# A minibinder against a Ralstonia prophage protein

The starting design was a 71-residue minibinder with three helices, set against a largely helical prophage protein from Ralstonia, or possibly one domain of it. All structures and binding outcomes here were computed, and nothing was measured at the bench.

Target sequence: MRLVTMEQWDAFSALMEEIHEAMGKMIPIVQGLAVLAANVDPMDPAQESIPINALRAGAEVKKQAEELMERFEVMARICTGEKRKPGESLMEFIERFGAMDEGEIHGAMARNGVRLVGRRK

Starting binder: MSKDPSDLDEDDIDKELEDLKKELKGVQSRNESIAKEAKKEIKDEKLLKKFEKAMKGDSSLKDAAKEFDKI

Computed backbone of the complex, before any changes:
Amino acid sequence: MRLVTMEQWDAFSALMEEIHEAMGKMIPIVQGLAVLAANVDPMDPAQESIPINALRAGAEVKKQAEELMERFEVMARICTGEKRKPGESLMEFIERFGAMDEGEIHGAMARNGVRLVGRRK
Amino acid sequence: MSKDPSDLDEDDIDKELEDLKKELKGVQSRNESIAKEAKKEIKDEKLLKKFEKAMKGDSSLKDAAKEFDKI
Repeated sequence: MRLVTMEQWDAFSALMEEIHEAMGKMIPIVQGLAVLAANVDPMDPAQESIPINALRAGAEVKKQAEELMERFEVMARICTGEKRKPGESLMEFIERFGAMDEGEIHGAMARNGVRLVGRRK
Repeated sequence: MSKDPSDLDEDDIDKELEDLKKELKGVQSRNESIAKEAKKEIKDEKLLKKFEKAMKGDSSLKDAAKEFDKI
């Protein structure tokens, strides 16, 4: 049996929303970098470094997204007990968990021995 | 190696929440810097317009990941 306080739950919920928002802001950056790398003028020496810099920057954004997705999965497991299914990718898990309604989340908590407790005051 | 969530106690949960909050702030700041640095590198007005138009694009995270893998 794991106990999660309402304060911890509120913090978890707020961070999950912030993570979704942050990942959504990464999308336009990746799109921009891809377009940048694909549309350089090969005859312009001033653009020579742009493709490799865009690749480097894109790899960094991808790494950050993967790290956030891993942390999302860890926190979801801690706070609800919900785990990735066999063969489920990290992205698929995040989409499935994000689509769970309140009843589904409470059901997962009950199955996994996680209980919300009231505030200590 | 990540810690097994079933082994965490209340203090570990608070620590994990705080660590994630700090990491998220760092990621947001670095992403802003990445976009600014890429924009500064663009001297050609046509290329700059294409870059800015792409950053306004309507896309999913899955679609962005595919574009990312092409780079």

The binder's long first helix ran from target Gln8 and Ile78, past Leu15 and Ile19, to Glu60 and Val61, with Glu16 and Glu23 forming salt bridges to target Arg71. Its second helix lay against target Gly32, Val35 and Leu36, and its third against target Ile27, Val30 and Lys62.

A script chose each candidate's replacements, all in the binder. Candidates were compared with the parent sequence, the best design up to that point.

## Leu24 to Ile and Ala64 to Met

With Leu24 changed to Ile and Ala64 to Met, the candidate was expected to be a stronger binder. Ile24 kept target Glu18 and Ile19 as neighbors and traded Leu68 for Leu15. Ala64 had reached only target Ile27, whereas the long, flexible Met also met Met23 and Met91. Fuller hydrophobic packing may explain the gain, although neither replacement was tried alone. This became the parent sequence.

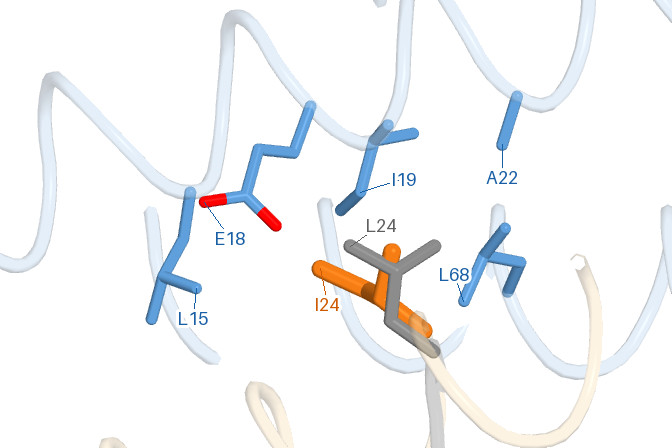
Leu24 to Ile, with the old side chain in gray, the new one in orange, and target Leu15, Glu18, Ile19, Ala22 and Leu68 in blue. Dashes in these pictures mark polar contacts in a single prediction; the text follows the consensus of the predictions, so the two can differ.

## Leu8 to Phe and Glu10 to Lys

Replacing Leu8 with Phe and Glu10 with Lys was predicted to be harmless, without helping. Phe8 kept the packing against target Ile78 and added Arg2. Position 10 hydrogen-bonded to target Gln8 through the backbone, which may be why reversing its charge was tolerated. The parent sequence stayed.

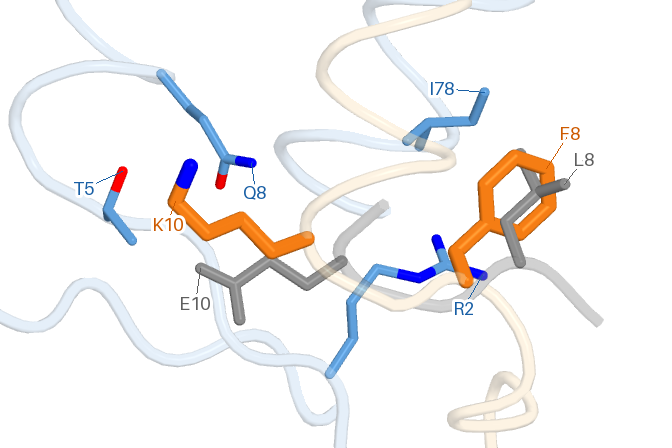
Leu8 to Phe and Glu10 to Lys near target Arg2, Gln8 and Ile78.

## Leu8 to Met and Glu10 to Leu

Changing Leu8 to Met and Glu10 to Leu left the design about as likely to bind, by the model. Met8 was another hydrophobic partner for target Ile78. Leu10 kept the backbone bond and picked up target Leu3 and Thr5, to no evident benefit. Neither was retained.

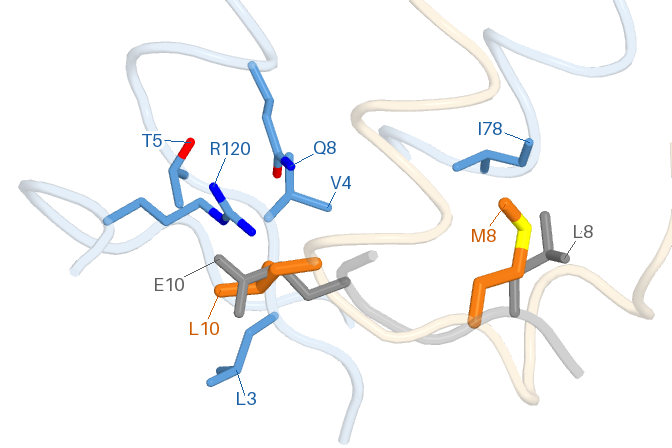
Leu8 to Met and Glu10 to Leu near target Leu3, Thr5, Gln8 and Ile78.

## Phe51 to Tyr and Leu61 to Met

Phe51 to Tyr, together with Leu61 to Met, was not expected to alter affinity appreciably. The aromatic ring still rested on target Gly32 and Leu36, and Met61 lay against target His20 as Leu had. These conservative replacements were not carried forward.

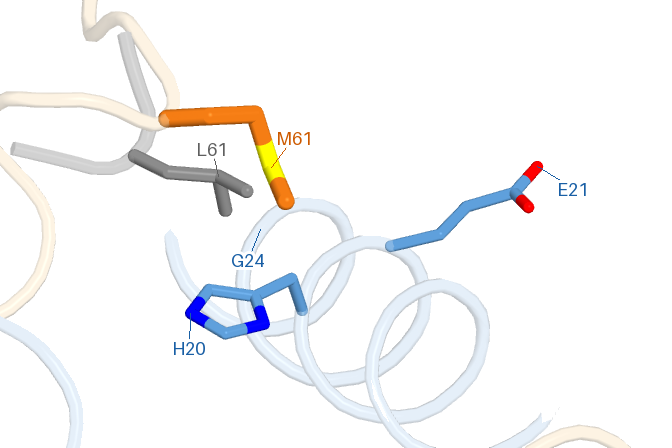
Leu61 to Met beside target His20, Glu21 and Gly24, with the old binder overlaid on the new pose.

## Asn31 to Ser and Ile34 to Met

For Asn31 to Ser with Ile34 to Met, predicted binding was essentially unchanged. The shorter Ser31 gave up target Met26 and a hydrogen bond to Gln64, touching Val61 instead. Met34 kept target Glu60 and exchanged Val61 for Ala57. The lost bond appeared dispensable, and the parent sequence remained.

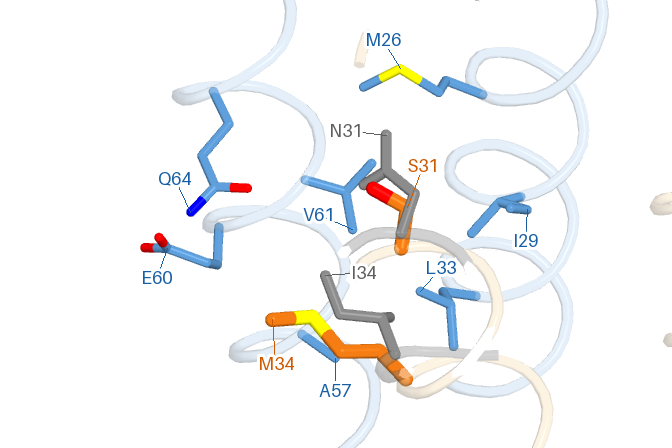
Asn31 to Ser and Ile34 to Met near target Met26, Ala57, Glu60, Val61 and Gln64.

## Lys21 to Gln and Glu67 to Asp

The pairing of Lys21 to Gln and Glu67 to Asp was predicted to be neutral. Gln21 leaned on target Leu15 as Lys had, suggesting that the positive charge was not essential. The shorter Asp67 kept target Ile27 but no longer reached Gln31. Both were set aside.

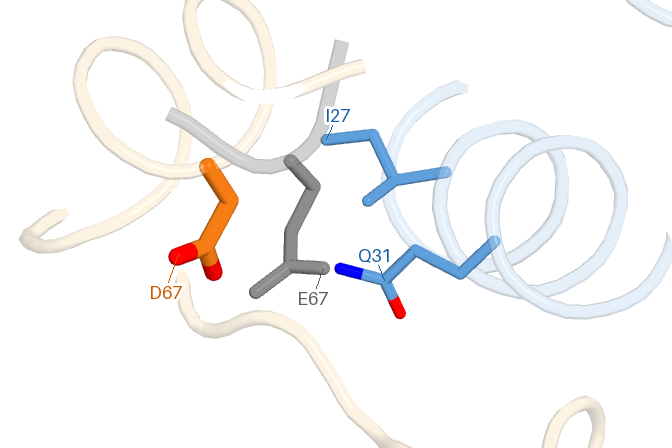
Glu67 to Asp beside target Ile27 and Gln31, with the old binder overlaid.

## Ala35 to Phe and Glu41 to Asp

Replacing Ala35 with Phe and Glu41 with Asp was predicted to impair binding. Ala35 had sat against target Ile29, and Glu41 had hydrogen-bonded to target Ser49 and Asn53 while touching Ile50. Neither new residue held a stable contact. The ring may have been too bulky, the Asp too short, or both. The candidate was dropped.

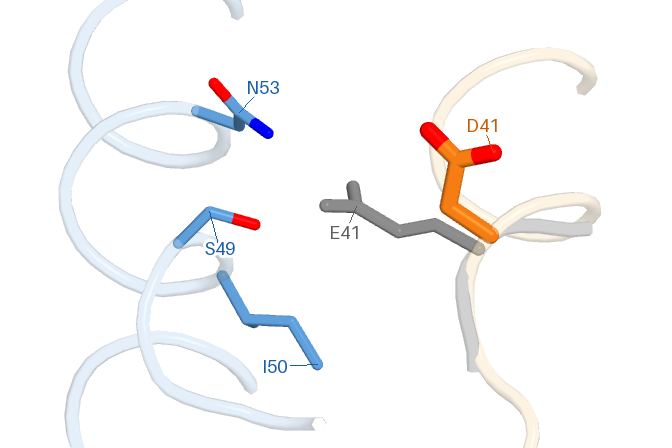
Glu41 to Asp near target Ser49, Ile50 and Asn53.

## Leu8 to Asp and Ile34 to Tyr

A candidate carrying Leu8 to Asp and Ile34 to Tyr was expected to be a weaker binder. Asp8 lost hold of target Ile78, a poor partner for a carboxylate. Tyr34 kept target Glu60 and Val61 and added Ala57. The loss at position 8 was the more visible liability, though the Tyr could have contributed. The parent sequence stood.

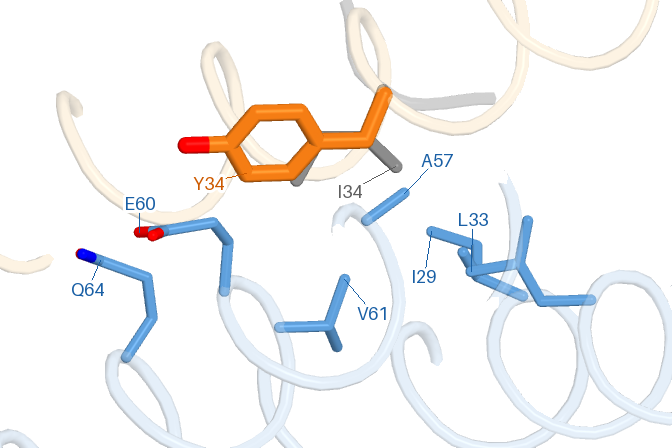
Ile34 to Tyr near target Ala57, Glu60 and Val61.

## Lys50 to Met and Ala54 to Lys

Lys50 to Met and Ala54 to Lys together had little effect on expected affinity. Met50 gave up the hydrogen bond to target Asn39 but still lay against it, and gained Val35. Lys54 extended Ala's contact with target Val35 to Gln31 and Gly32, so there seemed to be room for a long side chain. Neither was adopted.

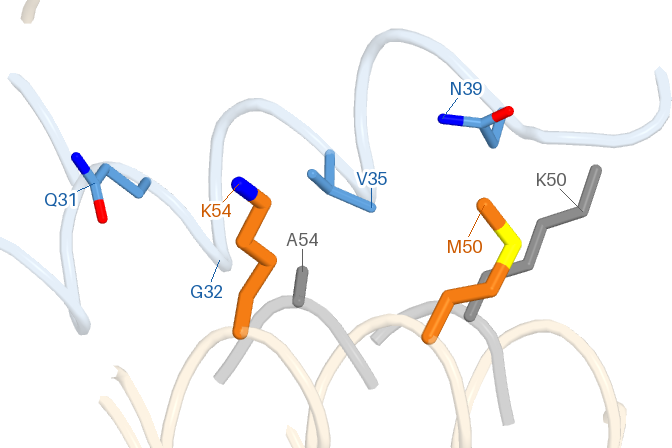
Lys50 to Met and Ala54 to Lys along target Gln31, Gly32, Val35 and Asn39.

## Leu8 to Asp and Asp44 to His

Combining Leu8 to Asp with Asp44 to His made the design less likely to bind, by the model. His44 removed a like-charge pairing with the target's own Asp44 and only grazed target Gln47. Asp8 again lost target Ile78. Both candidates with Asp8 fell back while those with Phe or Met held level, suggesting a preference for a hydrophobic residue. The parent sequence was kept.

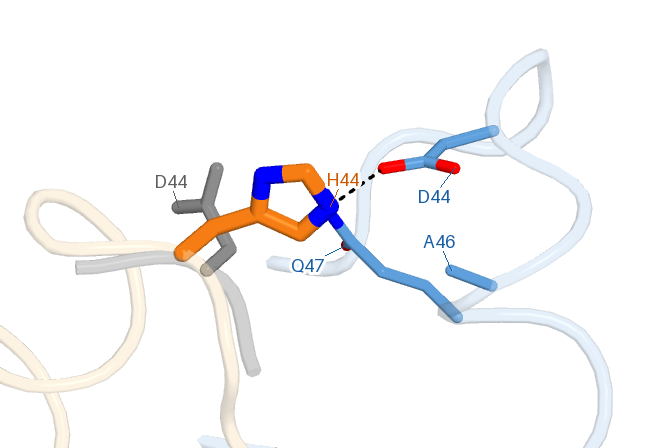
Asp44 to His near target Asp44, Ala46 and Gln47.

## Pro5 to Lys and Ala35 to Asp

Changing Pro5 to Lys and Ala35 to Asp was expected to reduce affinity. Pro5 had rested on target Arg77 and Ile78, with a backbone hydrogen bond to Arg2. Lys5 kept none of this, perhaps because it was more flexible or was repelled by the arginines. Asp35, like Phe earlier, lost target Ile29. Either loss could have been responsible, and both replacements were discarded.

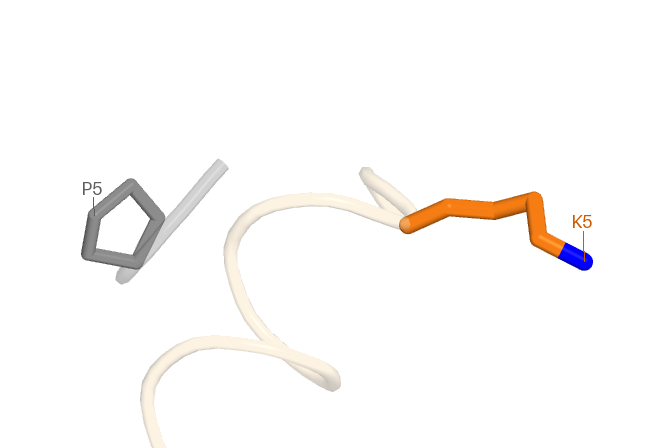
Pro5 to Lys, with the old binder overlaid and no target residue near enough to draw.

## Leu20 to Phe and Met55 to Thr

Leu20 to Phe, made with Met55 to Thr, was predicted to improve binding. Phe20 kept target Leu15 and Arg71 and exchanged Ile19 and Met75 for Leu68 and Phe72, a hydrophobic setting suited to an aromatic ring. Position 55 shifted from target Pro28 to Gly32. Elsewhere, binder Arg30 gained a salt bridge to target Glu60. The ring was a plausible source of the gain, but its effect was not isolated. This became the parent sequence.

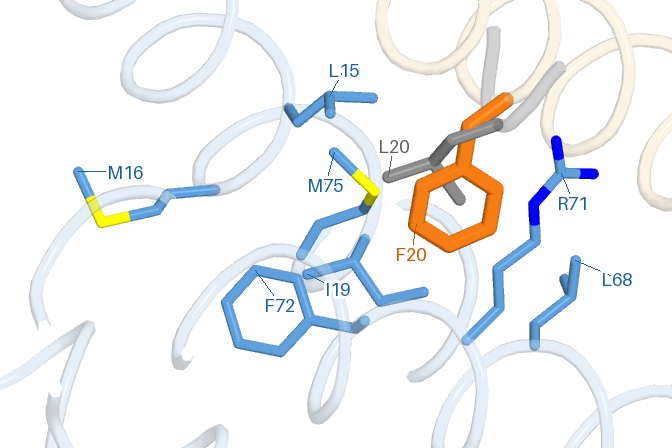
Leu20 to Phe among target Leu15, Ile19, Leu68, Arg71, Phe72 and Met75.

## Glu10 to Pro and Thr55 to Val

With Glu10 to Pro and Thr55 to Val, the candidate was expected to bind about as well as its parent. Pro10 made the backbone bond to target Gln8, which Glu10 had only brushed in this parent. Val55 touched target Ile29 instead of Gly32, suggesting that the Thr hydroxyl was not crucial. Neither was taken up.

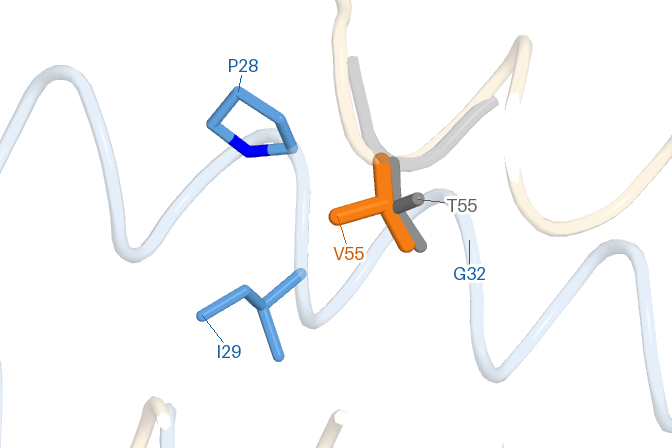
Thr55 to Val near target Pro28, Ile29 and Gly32.

## Lys43 to Glu and Phe68 to Leu

Replacing Lys43 with Glu and Phe68 with Leu was predicted to be severely harmful. Position 43 had no lasting target contact before or after. Phe68 had nestled among target Ile27, Lys62, Ala65, Glu66, Met69 and Met91, whereas Leu retained only Lys62, adding a backbone hydrogen bond to it. Losing the ring's broad packing was the likeliest cause, though the charge reversal was not tested separately. The parent sequence stayed.

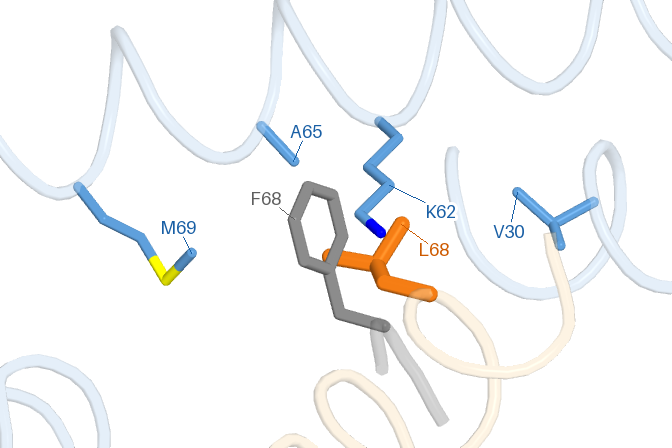
Phe68 to Leu near target Val30, Lys62, Ala65 and Met69, with the old binder overlaid.

## Lys21 to Arg and Asp63 to Arg

Lys21 to Arg with Asp63 to Arg gave a design expected to be a weaker binder. Lys21 had only skimmed target Leu15 and Glu18, while Arg21 lay against both and formed a salt bridge to Glu18. Position 63 went from a glancing contact with target Glu95 to a hydrogen bond with Gln31. These gains did not explain the decline, although binder Ile24, Val27 and Leu47 each lost some packing. The candidate was dropped.

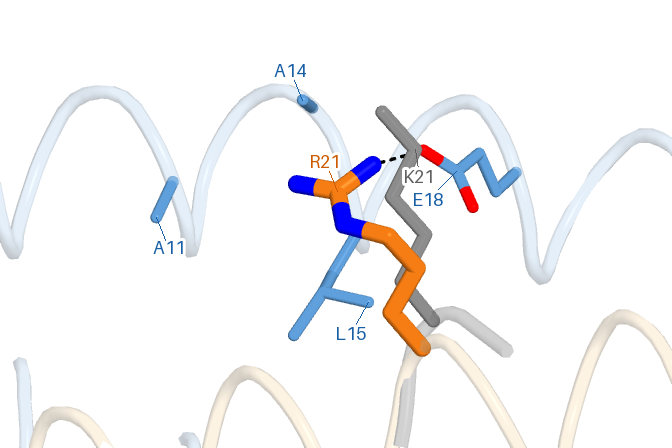
Lys21 to Arg beside target Leu15 and Glu18.

## Ser6 to Asp and Leu61 to Val

Changing Ser6 to Asp and Leu61 to Val was predicted to be harmless but no help. Both positions had lacked stable contacts in this parent. Asp6 formed salt bridges with target Arg2 and Arg77, and Val61 just grazed target Gly24. Charge pairs on a loop may gain little over contact with water. Neither was retained.

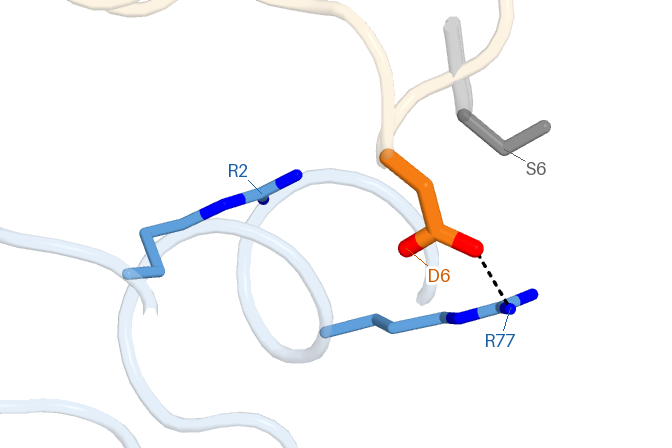
Ser6 to Asp beside target Arg2 and Arg77, with the old binder overlaid.

## Glu23 to Gln and Ala54 to Ile

Glu23 to Gln, alongside Ala54 to Ile, left expected affinity about the same. Gln23 stayed against target Leu68 and replaced the salt bridge to Arg71 with a hydrogen bond. Ile54, like Lys earlier, spread from target Val35 to Gln31 and Gly32 without evident benefit. The parent sequence was unchanged.

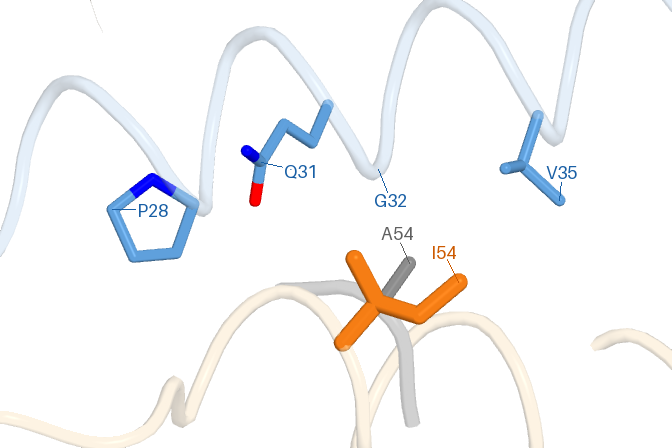
Ala54 to Ile near target Gln31, Gly32 and Val35.

## The final design

The best design carried Leu20 to Phe, Leu24 to Ile, Met55 to Thr and Ala64 to Met. It was predicted to bind better than the start, with a confidently modelled interface.

Final binder: MSKDPSDLDEDDIDKELEDFKKEIKGVQSRNESIAKEAKKEIKDEKLLKKFEKATKGDSSLKDMAKEFDKI

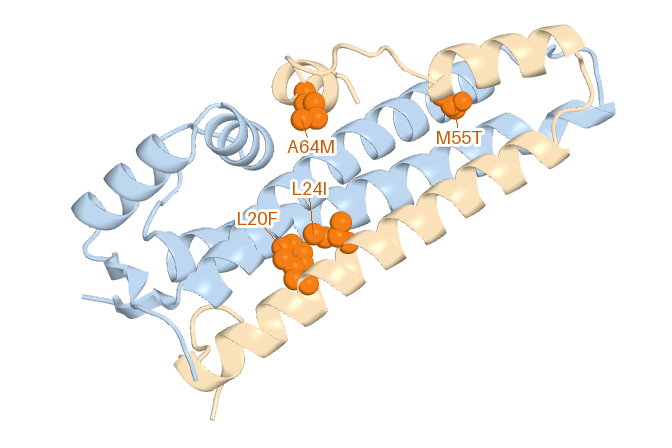
The final complex, with the target in pale blue, the binder in pale orange and the changed side chains as orange spheres.

## What the predictions favor

The predictions favor hydrophobic packing in two main regions, though every inference rests on paired replacements. On the binder's first helix, Leu17, Phe20 and Ile24 covered the target surface around Leu15, Ile19, Leu68 and Phe72. On its third, the long Met64 and aromatic Phe68 shared target Ile27 and Met91. Between these helices, binder position 51 accepted Phe or Tyr against target Gly32 and Leu36.

At the margins, the predictions favor a hydrophobic binder residue 8 against target Ile78, a small Ala35 against target Ile29, and acidic or polar partners for target Arg71. Binder positions 10, 54 and 61 tolerated varied side chains, and added salt bridges did not by themselves signal stronger predicted binding.

Shrinking binder Phe68 is the change most worth avoiding, followed by Asp at position 8 and bulk or charge at position 35. Lys5, Asp41 and the Arg21 and Arg63 pair also appeared in candidates predicted to bind more weakly.